# Questions at the interface: a nanobody against holo-[acyl-carrier-protein] synthase

A tyrosine flanked by arginines sits on a helical surface of holo-[acyl-carrier-protein] synthase from a Limisphaerales bacterium. This enzyme is our target, and our binder is a 112-residue nanobody.

Target sequence: MIVGIGIDLVETKRIQKILERRGERFLYRICRPSEIRQGITAPLAHAQHVAGRVAAKEAIAKALGTGIIGTSVKWQDIEVTTLTTGQPKVTLHGQAAKIAHENDVAKIHISISHLKDYTIAVAIAEKT

Starting nanobody: EVQLVESGGGLVQAGGSLRLSCVASGIGASVDVMAWYRQPPGNERDWVATIVDDEIDYADSVKGRFTVSRDNAKNTLYLQMNSLEPEDTATYYCWDYKNEIWGQGTLVTVSS

This is the structural model for those sequences.
């Protein structure tokens, strides 16, 4: 049974501007070590990777019925990694894990799609 | 090559305090962009706090009780832990984002 759906759309230009101003320091505030993809040298590809992490975490928080900014759920509570298959893997920690447990969420499905100008993430929280 | 060494762990009663240190050494060592993680017995490493220059983010479970600070002259990162609870029992690690290296860890045991 679906208990929540979240969607988030991130404009690549917005992420590019943040990265121009702050560099990878922005990424270090939102990501766990496991979430940082190494070896991305092209600025657009780097911005898309960062946009993917932002969009995914926001969508997952929304699917849980909360948000990140201004809540007790932290960016690092929602871990999004990439399997060798290229598929995203979601691991919840801290307050995000507590909310998921309280709402009987058994699984979170996530899908991320990129265009040059936008990244979209969709998250579905499923019990049983 | 950068090395991180944590210290200051030990046994403390609930309600007590400890201050952990993480000393960075070697060519290129700095404590500008660091994190504290902890690993409870039998569990995975869990995020405690991140410091990026002057900005500090805390896990909700430690906010208000733990404080991160640093001394750049000594290349040392600190974690002041107050109002300790048994669930704070863990091995505490520092992580250097720039050099991608973990410290060896320091054990904190909080007894009831």
């Amino acid at each position: 049974m679906i208990v929540g759906i979240g969607i988030d759309l991130v404009e690549t230009k917005r992420i590019q501007k943040i990265l121009e101003r702050r560099g990878e320091r922005f990424l270090y505030r939102i990501c766990r070590p496991s979430e940082i993809r190494q070896g991305i040298t092209a600025p657009l590809a780097h911005a898309q990777h960062v946009a993917g992490r932002v969009a995914a975490k926001e969508a997952i928080a929304k699917a849980l019925g909360t948000g990140i900014i201004g809540t007790s759920v932290k960016w690092q509570d929602i871990e999004v990694t990439t399997l060798t298959t290229g598929q995203p893997k979601v691991t919840l920690h801290g307050q995000a894990a507590k909310i998921a447990h309280e709402n009987d969420v058994a699984k979170i499905h996530i899908s991320i799609s990129h265009l040059k100008d936008y990244t979209i993430a969709v998250a579905i929280a499923e019990k049983t | 090559e950068v090395q991180l060494v944590e210290s200051g762990g030990g046994l403390v009663q609930a309600g007590g305090s400890l201050r952990l240190s993480c000393v960075a050494s070697g060519i290129g060592a700095s404590v500008d962009v660091m994190a504290w993680y902890r690993q409870p017995p039998g569990n995975e490493r869990d995020w405690v706090a991140t410091i990026v220059d002057d900005e500090i983010d805390y896990a909700d479970s430690v906010k208000g009780r733990f404080t991160v600070s640093r001394d750049n002259a000594k290349n040392t990162l600190y974690l002041q832990m107050n109002s300790l609870e048994p669930e704070d029992t863990a091995t505490y690690y520092c992580w250097d984002y720039k050099n991608e290296i973990w410290g060896q860890g320091t054990l904190v045991t909080v007894s009831s």

Every structure and binding outcome here is computed, and none is measured in a laboratory. Numbering runs sequentially along each chain rather than following an antibody scheme.

The target's tyrosine is Tyr28, and its neighbours include Arg22, Arg25, Arg29, Arg32 and Pro33. The nanobody meets this site with its framework and its three variable loops, CDR1 to CDR3. Each mutant is built from, and compared with, the best nanobody so far: the working design.

## 1. T50L/V52N/Y97D

Q: In CDR2, Thr50 grazes target Tyr28 and Gln76, while Val52 rests against target Arg25, Tyr28 and Arg29. CDR3's Tyr97 contacts target Tyr28 and Ile36 and hydrogen-bonds to the Cys31 backbone. Will T50L/V52N/Y97D let the binder engage more strongly?

A: No, far less strongly, the prediction says. No reliable pose emerges. Lost packing is plausible, but we cannot single out one mutation.

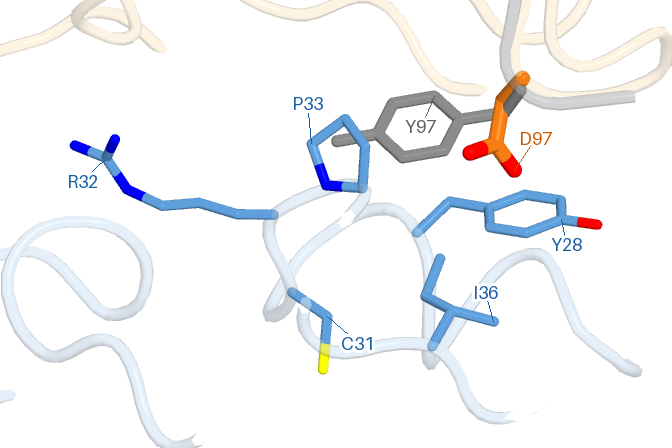
Y97D overlaid on the earlier pose near target Tyr28 and Ile36, with the old side chain gray, the new one orange and target residues blue. The close-ups each come from a single predicted structure, whose polar contacts are dashed; the text follows the consensus of the predictions, so the two can differ.

## 2. T50H

Q: Binder Thr50 only brushes target Tyr28 and Gln76. Is it correct that T50H outperforms the working design?

A: Incorrect; it is predicted to underperform badly, with no settled placement. A bulky ring may not fit here.

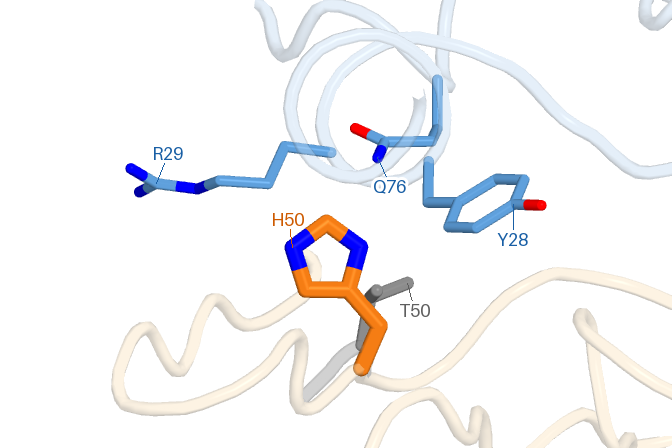
T50H overlaid on the earlier pose, with target Tyr28, Arg29 and Gln76.

## 3. D57V

Q: CDR2's Asp57 forms a salt bridge with target Arg29. Does D57V weaken or strengthen binding?

A: It greatly weakens predicted binding and leaves the pose uncertain, probably because valine cannot pair with arginine's charge.

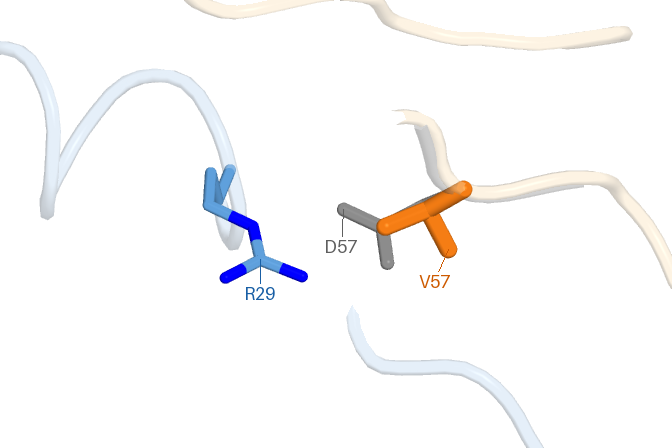
D57V overlaid on the earlier pose, beside target Arg29.

## 4. K98E

Q: CDR3's Lys98 lies near another positive charge, target Arg25. True or false: with K98E, the nanobody no longer binds as well.

A: True, it is expected to bind far less well. Reversing the charge looks attractive on paper, yet no dependable complex results, and the contacts do not explain why.

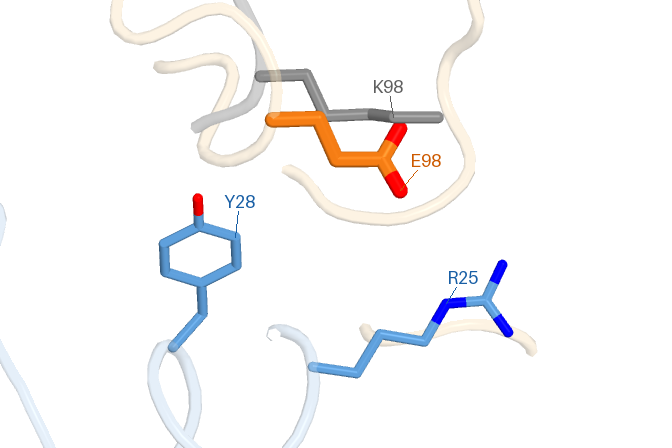
K98E with target Arg25 and Tyr28.

## 5. E55W/D57E/Y97M

Q: CDR2's Glu55 forms salt bridges with target Arg22 and Arg29. Binder Asp57 shares that Arg29, and binder Tyr97 meets target Tyr28, Cys31 and Ile36. Will E55W/D57E/Y97M tighten the engagement?

A: No, modelled binding is much weaker, and the pose is unresolved. Disturbing both acidic partners of Arg29 may contribute.

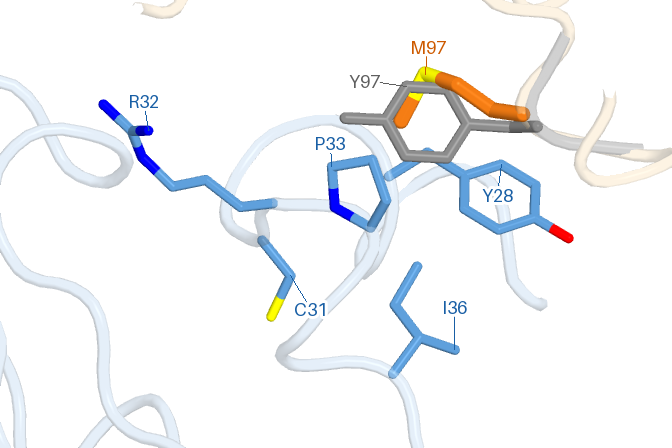
Y97M overlaid on the earlier pose, near target Tyr28, Cys31 and Ile36.

## 6. D57W

Q: Return to binder Asp57, paired with target Arg29. Is it correct that D57W beats the working design?

A: Incorrect; it falls far behind in the prediction, without a trustworthy pose. Small and large uncharged replacements both fail, suggesting that the charge matters.

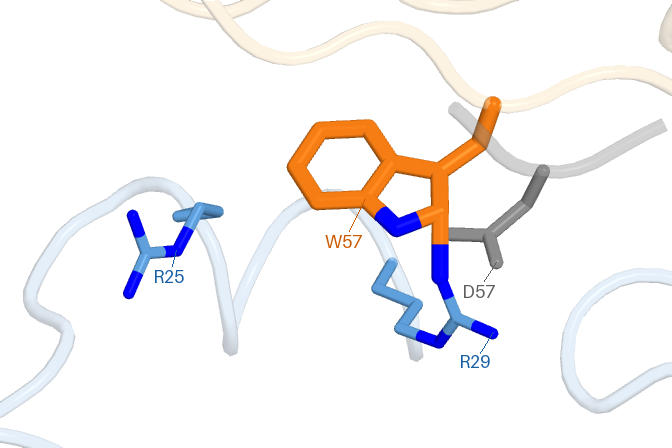
D57W with target Arg25 and Arg29.

## 7. Y58W

Q: CDR2's Tyr58 just reaches target Lys74. Does Y58W weaken or strengthen binding?

A: It strengthens predicted binding, and this mutant becomes the working design. Trp58 still only skims Lys74, while binder Val52 and Asp60 lose their packing against target Tyr28 and Ser72, respectively. These contacts leave the gain unexplained.

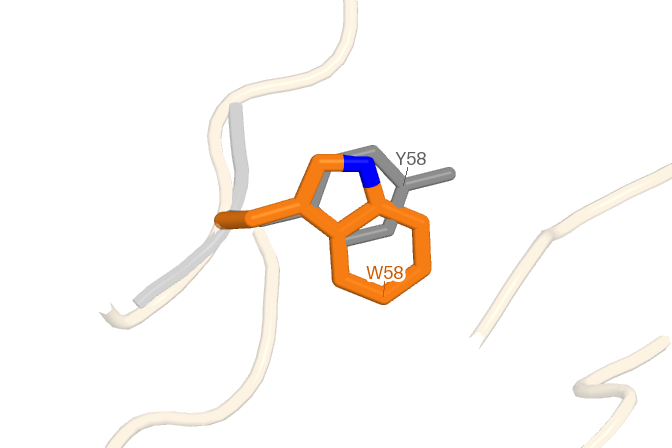
Y58W, with no target residue close enough to draw.

## 8. V33N/V52S/E55L

Q: CDR1's Val33 now leans on target Arg25 and Tyr28, and binder Val52 on target Arg25 and Arg29. Binder Glu55 bridges target Arg22 and Arg29. True or false: with V33N/V52S/E55L, binding suffers.

A: True, computed binding is far poorer. The nanobody adopts a different pose: its Asn33 hydrogen-bonds to the backbone of target His114, its Ser52 to target Ser113, and its Leu55 finds no steady partner. The new bonds apparently cannot replace the original packing and salt bridges.

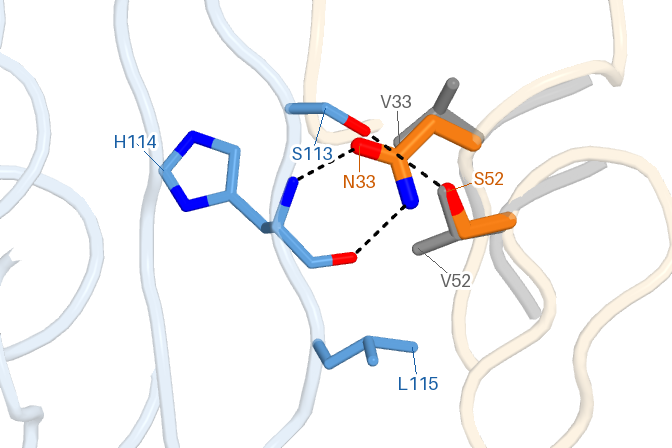
V52S and V33N near target Ser113, His114 and Leu115, with the old binder overlaid on the new pose.

## 9. V52S

Q: Binder Val52 nestles against target Arg25 and Arg29. Will V52S alone let the binder engage more strongly?

A: No, far less strongly by prediction, and no convincing pose appears. Arginines have hydrocarbon stems, which valine probably covers better than small, polar serine. This mutation could by itself account for the previous loss.

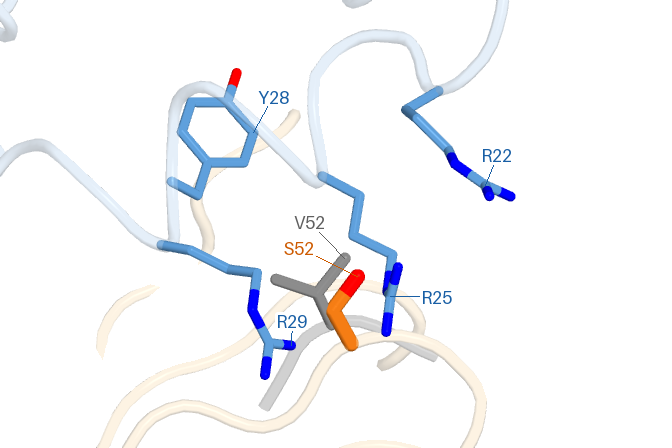
V52S among target Arg22, Arg25, Tyr28 and Arg29.

## 10. Y97G

Q: Binder Tyr97 now lies against target Tyr28, Pro33 and Ile36 and hydrogen-bonds to the Cys31 backbone. Is it correct that Y97G outperforms the working design?

A: Incorrect; predicted performance is on par, and Tyr97 stays. Gly97 hardly reaches target Glu24 and Tyr28. Among other shifts, binder Trp95 picks up Tyr28, binder Val33 trades it for Glu24, and links to target Arg22 and Gln38 disappear. Repacking may offset the missing ring.

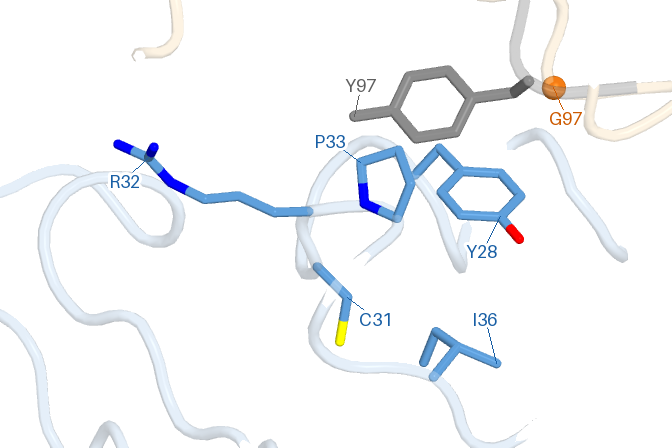
Y97G with target Tyr28, Cys31, Pro33 and Ile36.

## 11. D53Y

Q: CDR2's Asp53 presses against target Arg25 in a salt bridge. Does D53Y weaken or strengthen binding?

A: It sharply weakens modelled binding, leaving the placement in doubt. Lost charge, added bulk or both may be responsible.

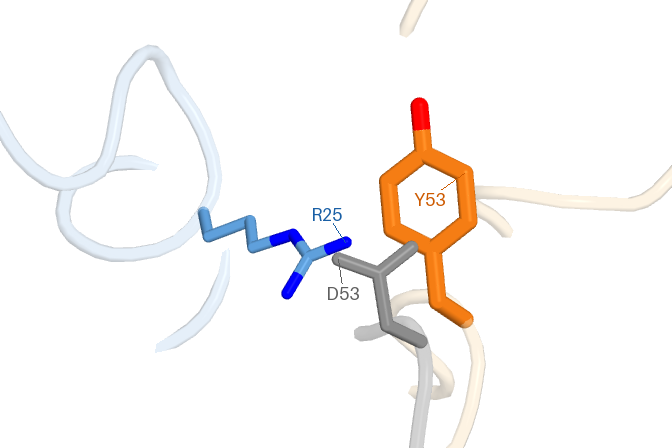
D53Y beside target Arg25.

## 12. K98Y

Q: Binder Lys98 still sits near target Arg25. True or false: with K98Y, the nanobody no longer binds as well as the working design.

A: True, it is predicted to bind much less well, with no clear pose. Again, removing the apparent repulsion hurts, for reasons the contacts do not reveal.

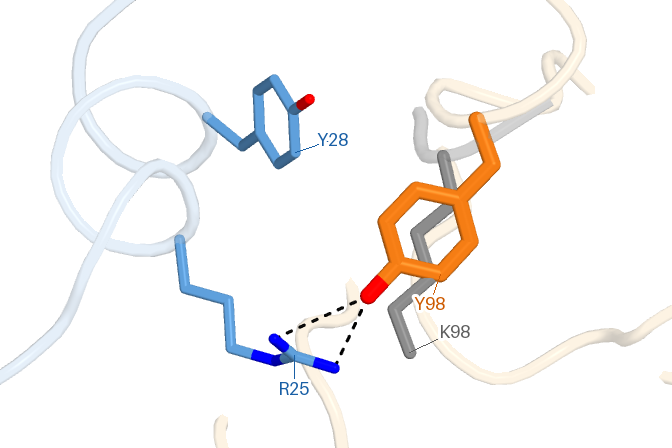
K98Y with target Arg25 and Tyr28.

## 13. D32E/T50S/Y97R

Q: CDR1's Asp32 pairs with target Arg25, and binder Thr50 skims target Tyr28, Arg29 and Gln76. Binder Tyr97 covers the patch around target Pro33. Will D32E/T50S/Y97R give a stronger hold?

A: No, a far weaker one is predicted, without a credible pose. Another arginine may be unwelcome on this positive surface, though its effect is not isolated.

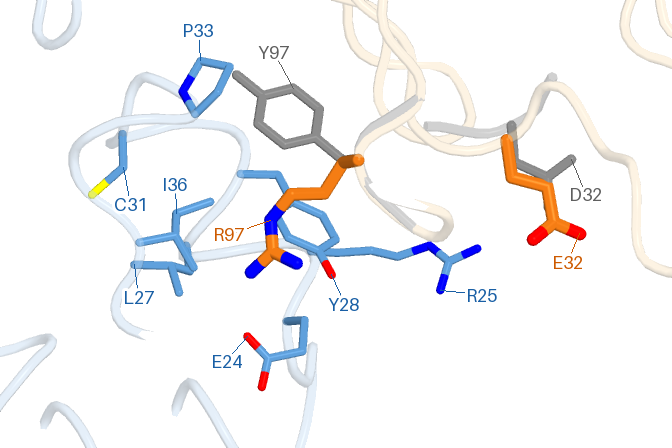
Y97R and D32E overlaid on the earlier pose, near target Arg25, Tyr28 and Pro33.

## 14. K98H

Q: Consider again binder Lys98, the like-charged neighbour of target Arg25. Is it correct that K98H outperforms the working design?

A: Incorrect; it underperforms in the prediction, though less severely than glutamate or tyrosine. His98 makes only glancing contact with Arg25. Lysine might support the loop's shape, but that is conjecture.

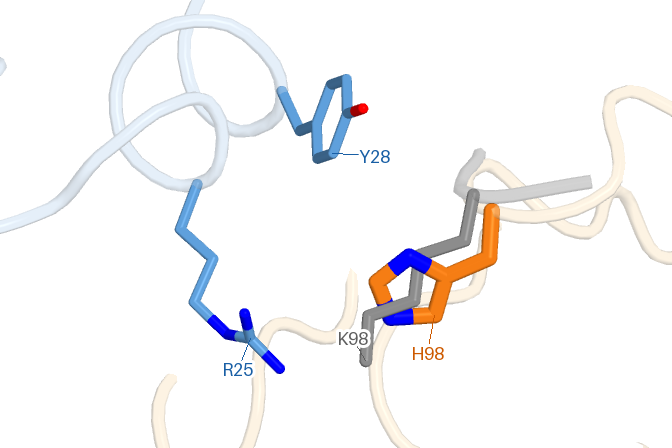
K98H with target Arg25 and Tyr28.

## 15. E55G/W58V/Y97E

Q: Binder Glu55 bridges target Arg22 and Arg29, binder Trp58 brushes target Lys74, and binder Tyr97 covers target Tyr28, Pro33 and Ile36. Does E55G/W58V/Y97E weaken or strengthen binding?

A: It weakens predicted binding greatly, and no pose is well defined. Losing the favorable tryptophan or putting charge on a nonpolar patch could each contribute.

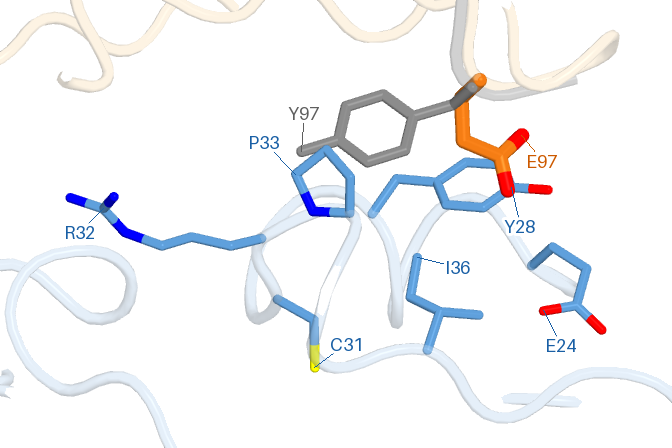
Y97E overlaid on the earlier pose, near target Tyr28, Pro33 and Ile36.

## 16. E55I

Q: Besides its salt bridges to target Arg22 and Arg29, binder Glu55 lies along the latter's side chain. True or false: with E55I, the nanobody no longer binds as well.

A: False; it is expected to bind about as well, and the working design keeps Glu55. Ile55 loses the salt bridges but still rests against Arg29, suggesting that packing can suffice here.

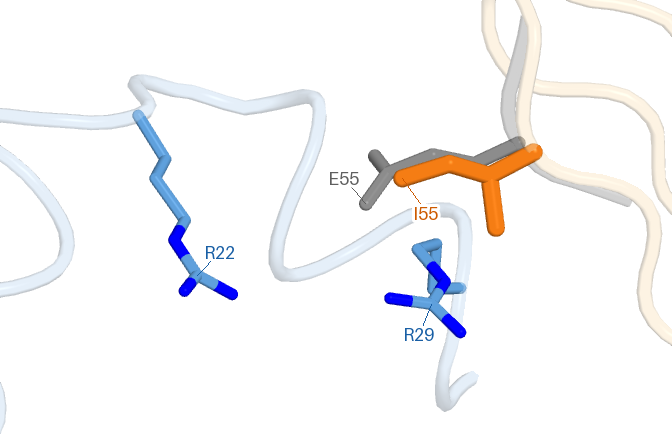
E55I with target Arg22 and Arg29.

## 17. D32E/W58R/Y97F

Q: Binder Asp32 pairs with target Arg25, binder Trp58 grazes target Lys74, and binder Tyr97 meets target Tyr28, Cys31, Pro33 and Ile36. Will D32E/W58R/Y97F let the binder engage more strongly?

A: No, about as strongly by prediction, so nothing carries forward. Glu32 keeps the salt bridge and Arg58 the faint contact. Phe97 retains Tyr28 and Ile36 but loses Pro33 and the Cys31 hydrogen bond. Binder Val52 and Asp60 regain target Tyr28 and Ser72, perhaps compensating.

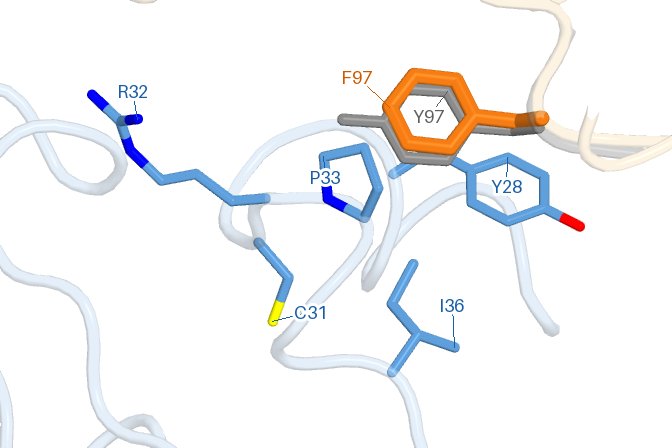
Y97F with target Tyr28, Cys31, Pro33 and Ile36.

## 18. V33A/Y97W/E100K

Q: Binder Val33 contacts target Arg25 and Tyr28, binder Tyr97 spans target Tyr28, Cys31, Pro33 and Ile36, and CDR3's Glu100 hydrogen-bonds to target Gln38. Is it correct that V33A/Y97W/E100K outperforms the working design?

A: Correct; it is predicted to bind better, and all three mutations are kept. Trp97 gives up the hydrogen bond but spreads across target Tyr28, Cys31, Arg32, Pro33 and Ile36. Ala33 keeps only Tyr28, and Lys100 scarcely meets Gln38. The broader ring plausibly helps, although no mutant tests it alone.

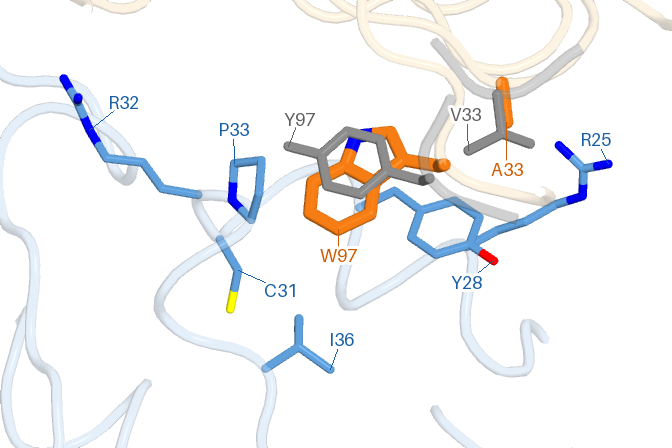
Y97W and V33A with target Arg25, Tyr28, Cys31, Arg32, Pro33 and Ile36.

## What this target wants

The best design overall carries V33A/Y58W/Y97W/E100K. It is predicted to bind far better than the starting nanobody, through a confidently modelled interface.

Final nanobody: EVQLVESGGGLVQAGGSLRLSCVASGIGASVDAMAWYRQPPGNERDWVATIVDDEIDWADSVKGRFTVSRDNAKNTLYLQMNSLEPEDTATYYCWDWKNKIWGQGTLVTVSS

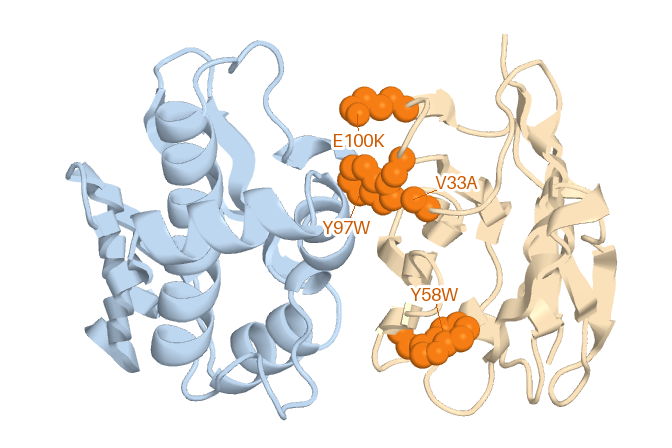
The final complex, with the target pale blue, the binder pale orange and side chains that differ from the start as orange spheres.

The predictions favor a CDR2 that complements the target's arginines: aspartates at binder positions 53 and 57 for target Arg25 and Arg29, and a nonpolar valine at 52 against both. Position 55 accepts glutamate or isoleucine, and 58 prefers tryptophan to tyrosine despite little direct contact.

Around target Tyr28 and Pro33, the favored design supplies aromatic surface through binder Tyr37, Trp95, Trp97 and Trp102, although a ring at 97 is not indispensable. Binder Asp46 pairs with target Arg32, and binder Trp47 lies against target Lys74 and Gln76, but no mutant tests these framework contacts.

The predictions argue against histidine at binder position 50, serine at 52, and hydrophobic replacements for Asp53 or Asp57. Charge at 97 is suspect, though it appears only alongside other mutations. They also favor leaving binder Lys98 alone: it looks like an electrostatic flaw, yet every replacement tried lowers predicted binding.